The target is an acylphosphatase from Arthrobacter. The site consists mainly of two loops, with a neighbouring helix and strand, and the binder is a nanobody (VHH).

Target sequence: MNSPQSPSGSARDQIRVTARVSGLVQGVGFRYRVMRQALKLGLTGTVINQADGSVAITAEGLPSALDGLMEWVRSPSAPGAVENVEERHSPATGEFNGFDAG

Starting nanobody: EVQLLESGGGEVQPGGSLRLSCAASGFTISDYFVSWYRQAPGKQREWVSIINTVGNTFYAESVKGRFTISRDNAKNTLYLQMSSLRAEDTAVYYCARANLNGGSVRDPSFAEYWGQGTLVTVKP

Co-folded model of the target and the binder:
């Protein structure tokens, strides 16, 4: 695989946010709006409806872009009515080629 | 023509209960997200509760555990059962049909059709 030092410094600066968003977040255009916001911010990952009515977000990119996404998700402007956001941070894996609602 | 007509408002003592009704015409209530909003004097209209097409219900934090939204599909009517009422619940209550435009419940454009409102006054 690659040497310990990647040729792309931006890949080393990337993190992953894994979040579970609960509330009125399905059937209100939430996944589409998250996808659009994530693409604007240069993020990769997925946003997926869960069987329990929540939405799971896995997003990778620069910490500032992820902060922007998650701040928007928690804001009064977010689609529907977000009740709770559980999030975790981890190193990015680089596995995503875009941002999909899936 | 889409119409929403609220009723059931009135004066109650703190800790009291009221049931609001919203008779819908011009559409089938179970085909849409339908909601309650309220507006206290001098304040912005705020979201209270919503029921989606499959019957799942959602509430603003300030009313959770005290208010229950429901509908009667045979009567094409939305309800709000309010209990443990407080002075801060004093407001004009509005029934609304959601626009589902990808916005927040807090955005005024979230709902396209509104009723005329019914006044709830919680006396000191």
């Amino acid at each position: 695989m690659n040497s310990p030092q990647s040729p792309s410094g931006s890949a080393r600066d990337q993190i992953r946010v894994t979040a579970r968003v609960s509330g009125l977040v399905q059937g209100v255009g939430f996944r589409y709006r998250v996808m659009r916001q994530a693409l604007k911010l240069g993020l990769t990952g997925t946003v997926i409806n869960q069987a329990d009515g929540s939405v799971a977000i896995t997003a990778e990119g620069l910490p500032s872009a992820l902060d922007g996404l998650m701040e928007w998700v928690r804001s009064p402007s977010a689609p529907g009515a977000v009740e709770n956001v559980e999030e975790r941070h981890s190193p990015a894996t680089g596995e995503f080629n875009g941002f999909d609602a899936g | 023509e889409v119409q929403l007509l609220e009723s059931g408002g009135g004066e109650v003592q703190p800790g009291g209960s009221l049931r609001l009704s919203c008779a819908a015409s011009g559409f089938t209530i179970s085909d849409y997200f339908v909601s309650w909003y309220r507006q206290a004097p001098g304040k912005q209209r705020e979201w209270v509760s919503i029921i989606n097409t499959v019957g799942n219900t959602f509430y603003a934090e300030s009313v959770k555990g005290r208010f229950t939204i429901s509908r009667d599909n045979a009567k094409n009517t939305l309800y709000l059962q309010m209990s443990s009422l407080r002075a801060e619940d004093t407001a004009v209550y509005y029934c609304a049909r959601a626009n589902l435009n990808g916005g927040s419940v807090r955005d005024p454009s979230f709902a396209e059709y509104w009723g005329q409102g019914t006044l709830v006054t919680v006396k000191p």

Residues are numbered sequentially along each chain, not by an antibody scheme. All structures and outcomes here are computed predictions rather than measurements, and may not reflect real binding.

One target loop includes G23, L24 and V28, the other runs from P76 to A81, and target R33 lies in the helix. The starting nanobody meets the first loop through CDR1 and CDR2, and the second through CDR3 and framework W47. Each trial mutates the baseline, the best design so far, and its mutations are carried forward only if they improve on it.

## Trial 1: F58L and G102E

When F58L and G102E are introduced into the baseline, predicted binding is greatly weakened. In the baseline, CDR2 F58 rests against target G23 and L24, and CDR3 G102 hydrogen-bonds through its backbone to target R33. The variant has no reliable pose, and the loss of the aromatic ring cannot be separated from the loss of the flexible glycine.

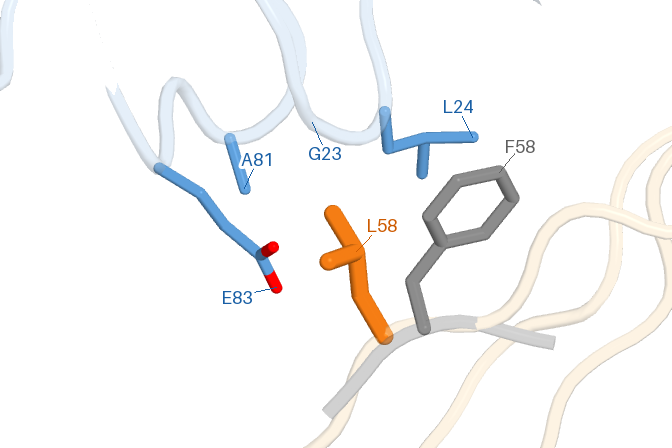
F58L near target G23, L24, A81 and E83, with the old side chain gray, the new one orange and target residues blue. Throughout, dashed lines are the polar contacts of just the one model drawn; the text follows the consensus of the predictions, so the two can differ.

## Trial 2: G103W

With G103W swapped in, the nanobody is predicted to be a much weaker binder. G103 in CDR3 forms a backbone-to-backbone hydrogen bond with target G80, whereas the tryptophan variant cannot be placed with confidence. The bulky indole probably lacks room, or the loop needs a conformation that favors glycine.

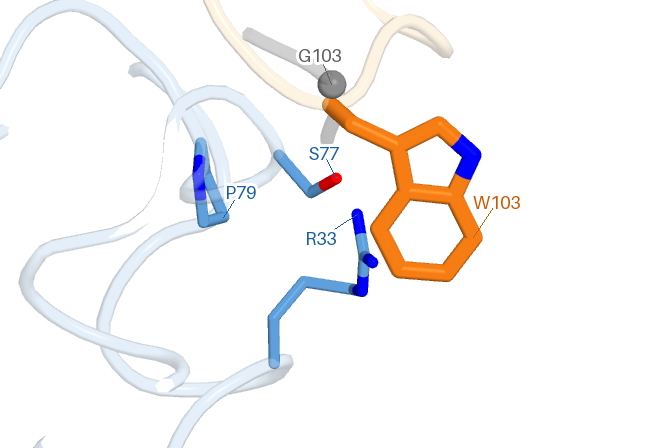
G103W overlaid on the baseline pose, with target R33, S77 and P79.

## Trial 3: G102H and G103P

For G102H with G103P, computed binding is far lower. The two CDR3 glycines make backbone hydrogen bonds to target R33 and G80, and no dependable complex emerges without them. Proline restricts the backbone and removes its amide hydrogen, which could disrupt the loop, although the histidine may also contribute.

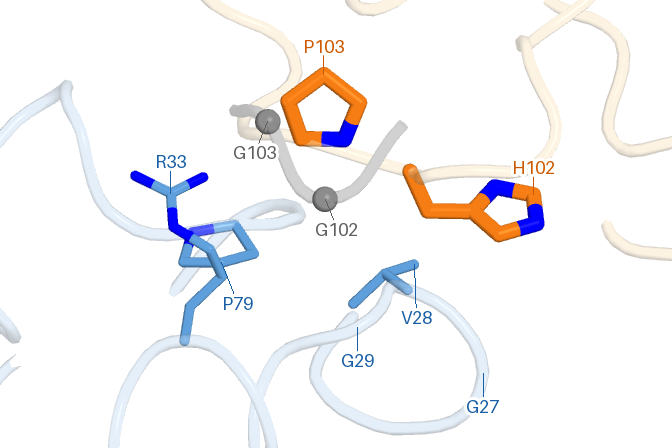
G102H and G103P with target G27, V28, G29, R33 and P79.

## Trial 4: R106V

R106V is expected to make the nanobody a looser binder than the baseline. R106 in CDR3 lies against target P76, which valine only grazes, and the bond from binder G102 to target R33 also disappears. The short, branched side chain seems unable to cover the proline ring as arginine does.

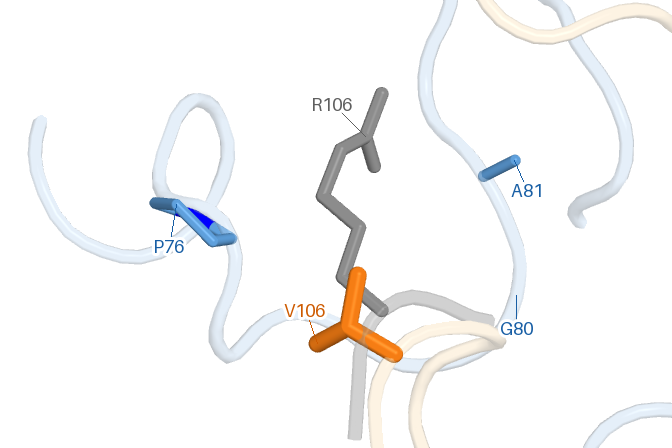
R106V with target P76, G80 and A81.

## Trial 5: F33Y and V105F

Introducing F33Y and V105F sharply weakens modelled binding. CDR1 F33 contacts target L24, G27 and V28, while CDR3 V105 sits against target G80 and A81 and shares a backbone hydrogen bond with G80. The variant's placement is uncertain. Either a hydroxyl beside a nonpolar patch or a large ring at a close backbone contact could be responsible.

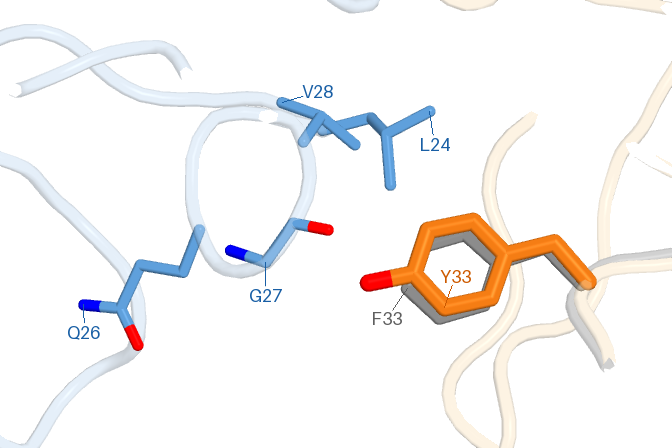
F33Y overlaid on the baseline pose, with target L24, Q26, G27 and V28.

## Trial 6: S104M and F110N

Swapping in S104M and F110N, both in CDR3, gives a much weaker predicted binder. S104 hydrogen-bonds to the backbone of target P76 and contacts S77, while F110 only brushes target L24 and G80. No reliable pose is found for the variant. Methionine lacks the serine hydroxyl, and asparagine may deprive the loop of nonpolar support, but neither mutation is tested alone.

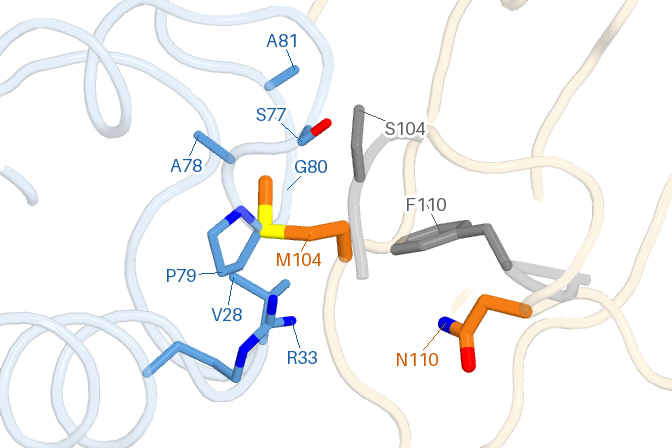
S104M and F110N overlaid on the baseline pose, with target V28, R33 and S77 through A81.

## Trial 7: F33L

For F33L, predicted binding is higher, and the variant becomes the baseline. Leucine in CDR1 only lightly touches target L24, G27 and V28, where phenylalanine packs closely. Meanwhile, binder G103 gains a backbone hydrogen bond with target V28, and binder G102 loses its bond to target R33. The smaller side chain may let CDR3 settle differently against the first loop.

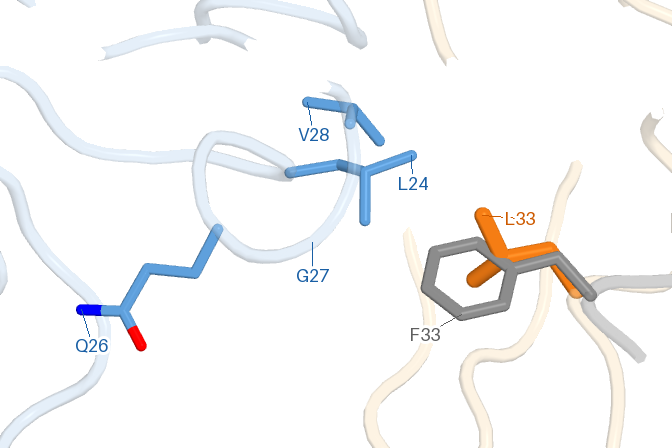
F33L with target L24, Q26, G27 and V28.

## Trial 8: N99D

N99D is predicted to make the nanobody a far looser binder. N99 in CDR3 has no persistent target contact, yet the aspartate variant lacks a well-defined pose. The contacts do not explain this, though the added negative charge might disturb the shape of CDR3.

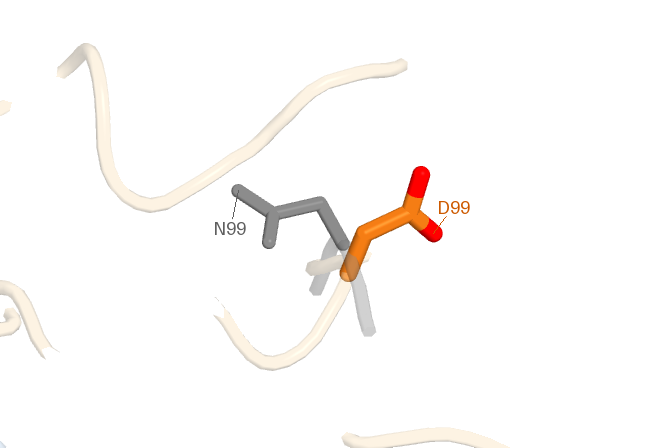
N99D, with no target residue close enough to be drawn.

## Trial 9: N56S and R106Y

When N56S and R106Y are introduced, modelled binding improves, and both join the baseline. Position 56 in CDR2 makes no consistent target contact before or after. In CDR3, tyrosine takes over the arginine's contact with target P76. Aromatic rings often stack well on proline, making R106Y a plausible source of the gain, but the trial does not isolate it.

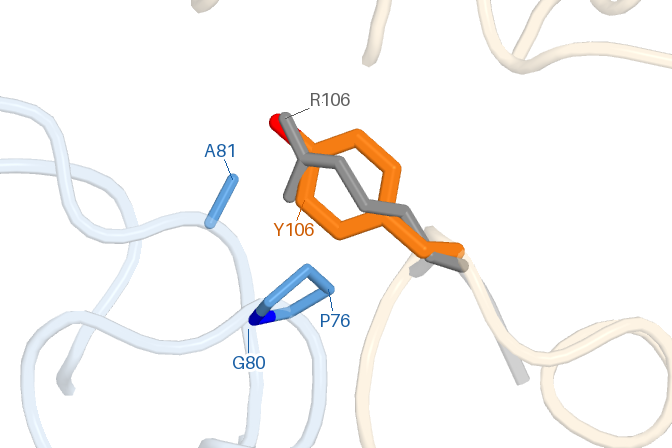
R106Y with target P76, G80 and A81.

## Trial 10: G102L

With G102L swapped in, the nanobody ends up a weaker binder in the prediction. Leucine packs against target V28, which the CDR3 glycine scarcely reaches, so the added contact does not account for the result. The backbone freedom of glycine may be worth more here than extra nonpolar surface.

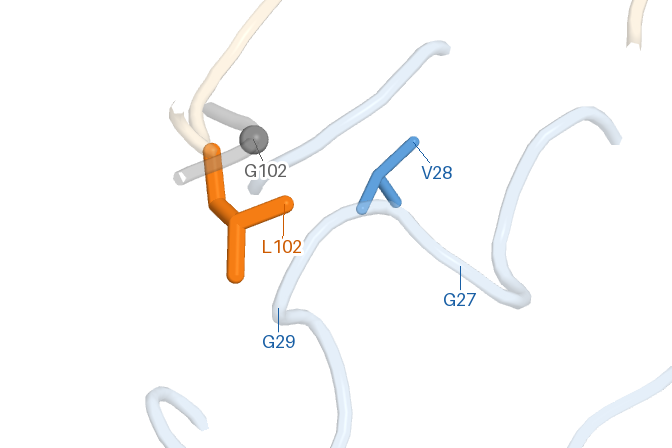
G102L with target G27, V28 and G29.

## Trial 11: I50R

For I50R, computed binding is much lower. I50 in CDR2 packs against target L24, and the arginine variant cannot be positioned reliably. A long, charged side chain is probably a poor partner for this hydrophobic residue.

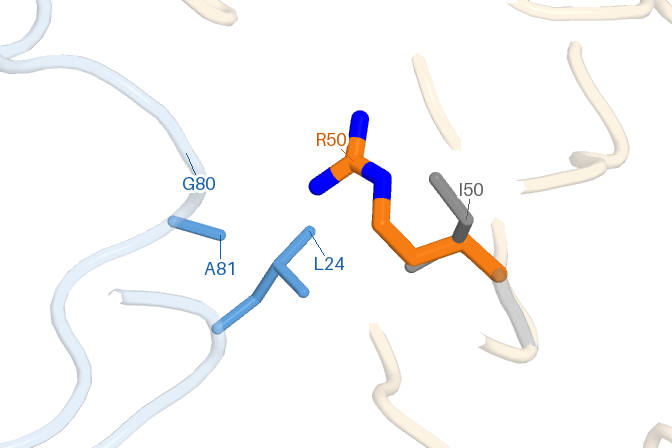
I50R overlaid on the baseline pose, with target L24, G80 and A81.

## Trial 12: I50L

I50L is expected to make the nanobody a much looser binder. Leucine still contacts target L24, so a lost contact is not the explanation. Taken with I50R, this suggests that the position depends on isoleucine's particular branched shape as well as its nonpolar character.

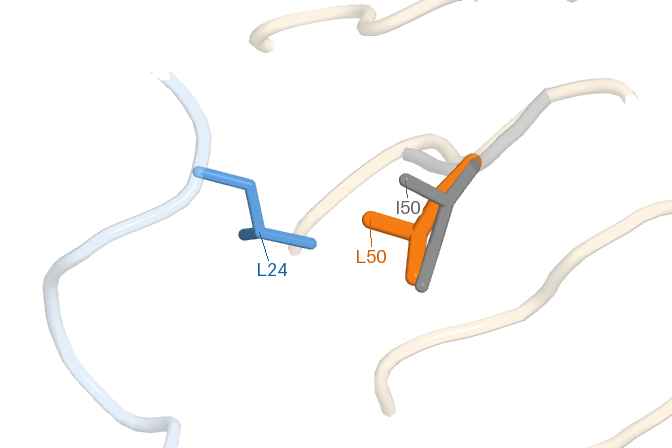
I50L with target L24.

## Trial 13: F58R

Introducing F58R greatly weakens predicted binding. The CDR2 phenyl ring covers target G23 and L24, whereas the arginine variant has no trustworthy pose. This patch seems to favor a flat, uncharged partner, a reading also compatible with the F58L variant of trial 1.

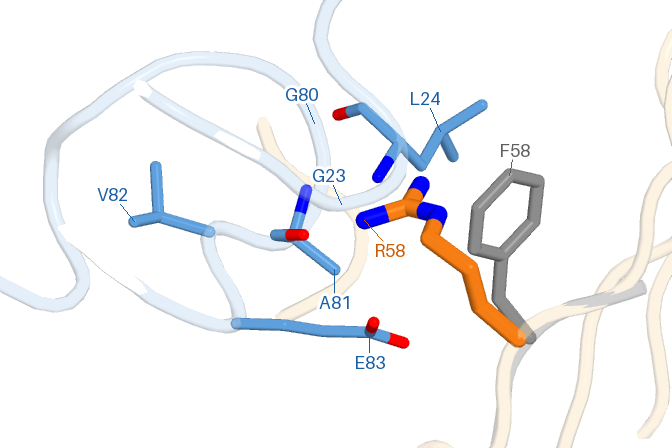
F58R overlaid on the baseline pose, with target G23, L24 and G80 through E83.

## Trial 14: V105Y and Y106N

Swapping in V105Y and Y106N leaves a far weaker modelled binder. In the baseline these CDR3 residues cover target G80, A81 and P76, but the variant's contacts cannot be assigned with confidence. Tyrosine may crowd the backbone bond to target G80, asparagine may cover P76 poorly, or both.

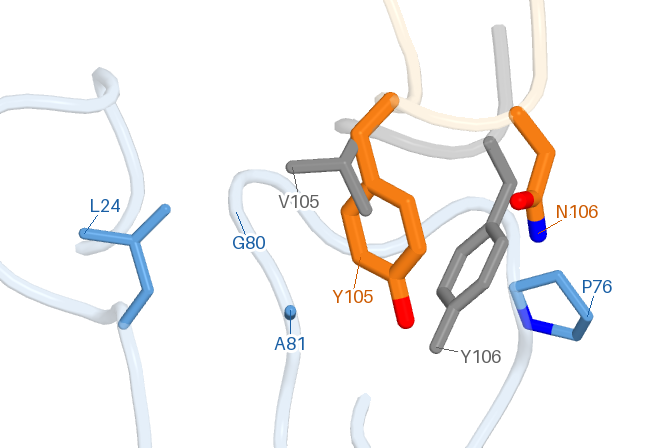
V105Y and Y106N overlaid on the baseline pose, with target L24, P76, G80 and A81.

## Trial 15: V105S

For V105S, predicted binding is far lower. Serine could in principle keep the backbone bond to target G80, but it lacks valine's nonpolar surface for G80 and A81, and no reliable pose results. A compact hydrophobic residue appears to fit best, although the aromatic replacements here are tested only alongside other mutations.

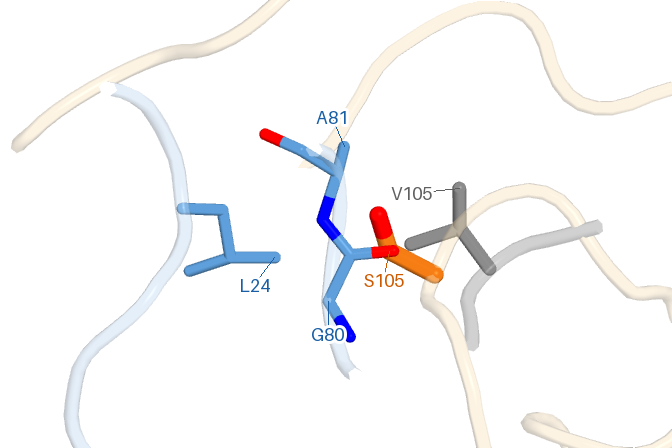
V105S overlaid on the baseline pose, with target L24, G80 and A81.

## Trial 16: L33F and Y106R

Together, L33F and Y106R are expected to loosen binding. The restored phenylalanine again lies against target L24, G27 and V28, while arginine only skims target P76. Binder G102 regains its bond to target R33, and binder G103 loses its bond with target V28. The result supports L33 and Y106 as a pair, since S56 without them falls short of the baseline.

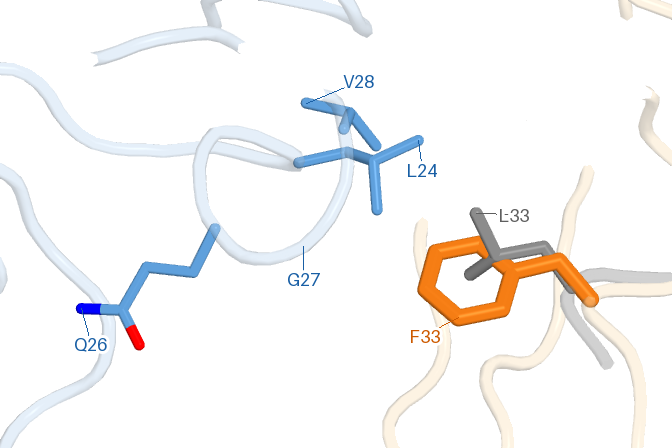
L33F with target L24, Q26, G27 and V28.

## Trial 17: A98V

When A98V is introduced, predicted binding improves, and the variant becomes the baseline. Neither alanine nor valine at this CDR3 position makes a lasting target contact. However, binder L100 now packs against target V28, and the G102 backbone bonds to target V28 and R33, while the bond from binder G103 to V28 is lost. Valine probably acts indirectly, by adjusting how the loop sits.

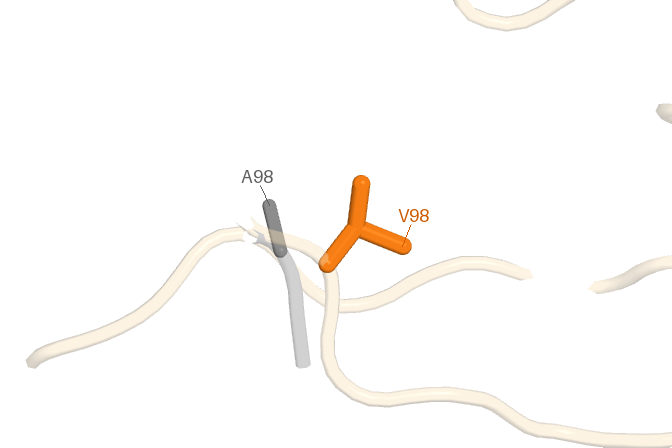
A98V, with no target residue close enough to be drawn.

## Trial 18: F58Y

With F58Y swapped in, the nanobody is predicted to bind about as well as the baseline, which keeps F58. Tyrosine preserves the ring's contacts with target G23 and L24 and also reaches target E83. The ring seems to be what matters, with the hydroxyl tolerated but adding no clear benefit.

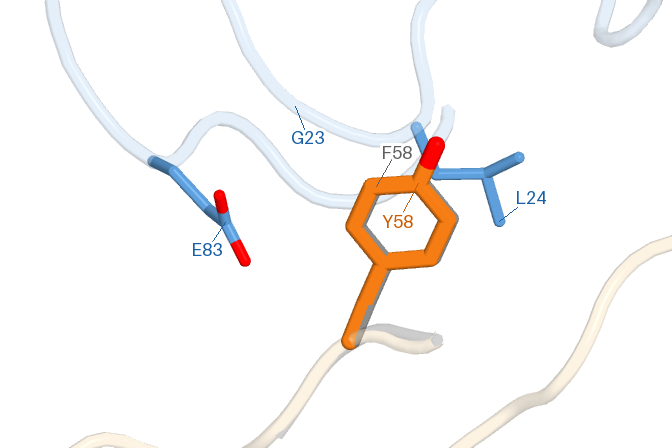
F58Y with target G23, L24 and E83.

## Final design and target preferences

The best design is that of trial 17, carrying F33L, N56S, A98V and R106Y. It is predicted to bind far better than the starting nanobody, and its interface is modelled with confidence.

Final sequence: EVQLLESGGGEVQPGGSLRLSCAASGFTISDYLVSWYRQAPGKQREWVSIINTVGSTFYAESVKGRFTISRDNAKNTLYLQMSSLRAEDTAVYYCARVNLNGGSVYDPSFAEYWGQGTLVTVKP

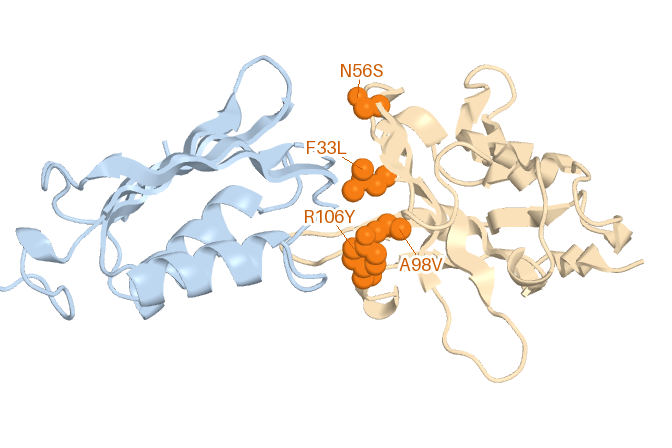
The final complex, with the target pale blue, the binder pale orange and side chains that differ from the start as orange spheres.

The predictions favor closely fitted nonpolar side chains around target G23 and L24: isoleucine at binder position 50 and an aromatic ring, phenylalanine or tyrosine, at 58. On the second loop they favor compact V105 against target G80 and A81, and a side chain large enough to cover target P76, with Y106 in the best design. Binder W47 contacts target A81 and S104 hydrogen-bonds to the P76 backbone, although W47 is never varied and S104 only as part of a pair.

Most of the hydrogen bonding comes from the CDR3 backbone, where G102, G103 and V105 engage target V28, R33 and G80. The predictions favor keeping both glycines and N99, with leucine at binder position 33 and valine at 98, which probably help position the loop and its L100 contact with target V28. They disfavor arginine at 50 or 58, even the conservative leucine at 50, aspartate at 99, bulky replacements for the glycines, serine at 105 and valine at 106.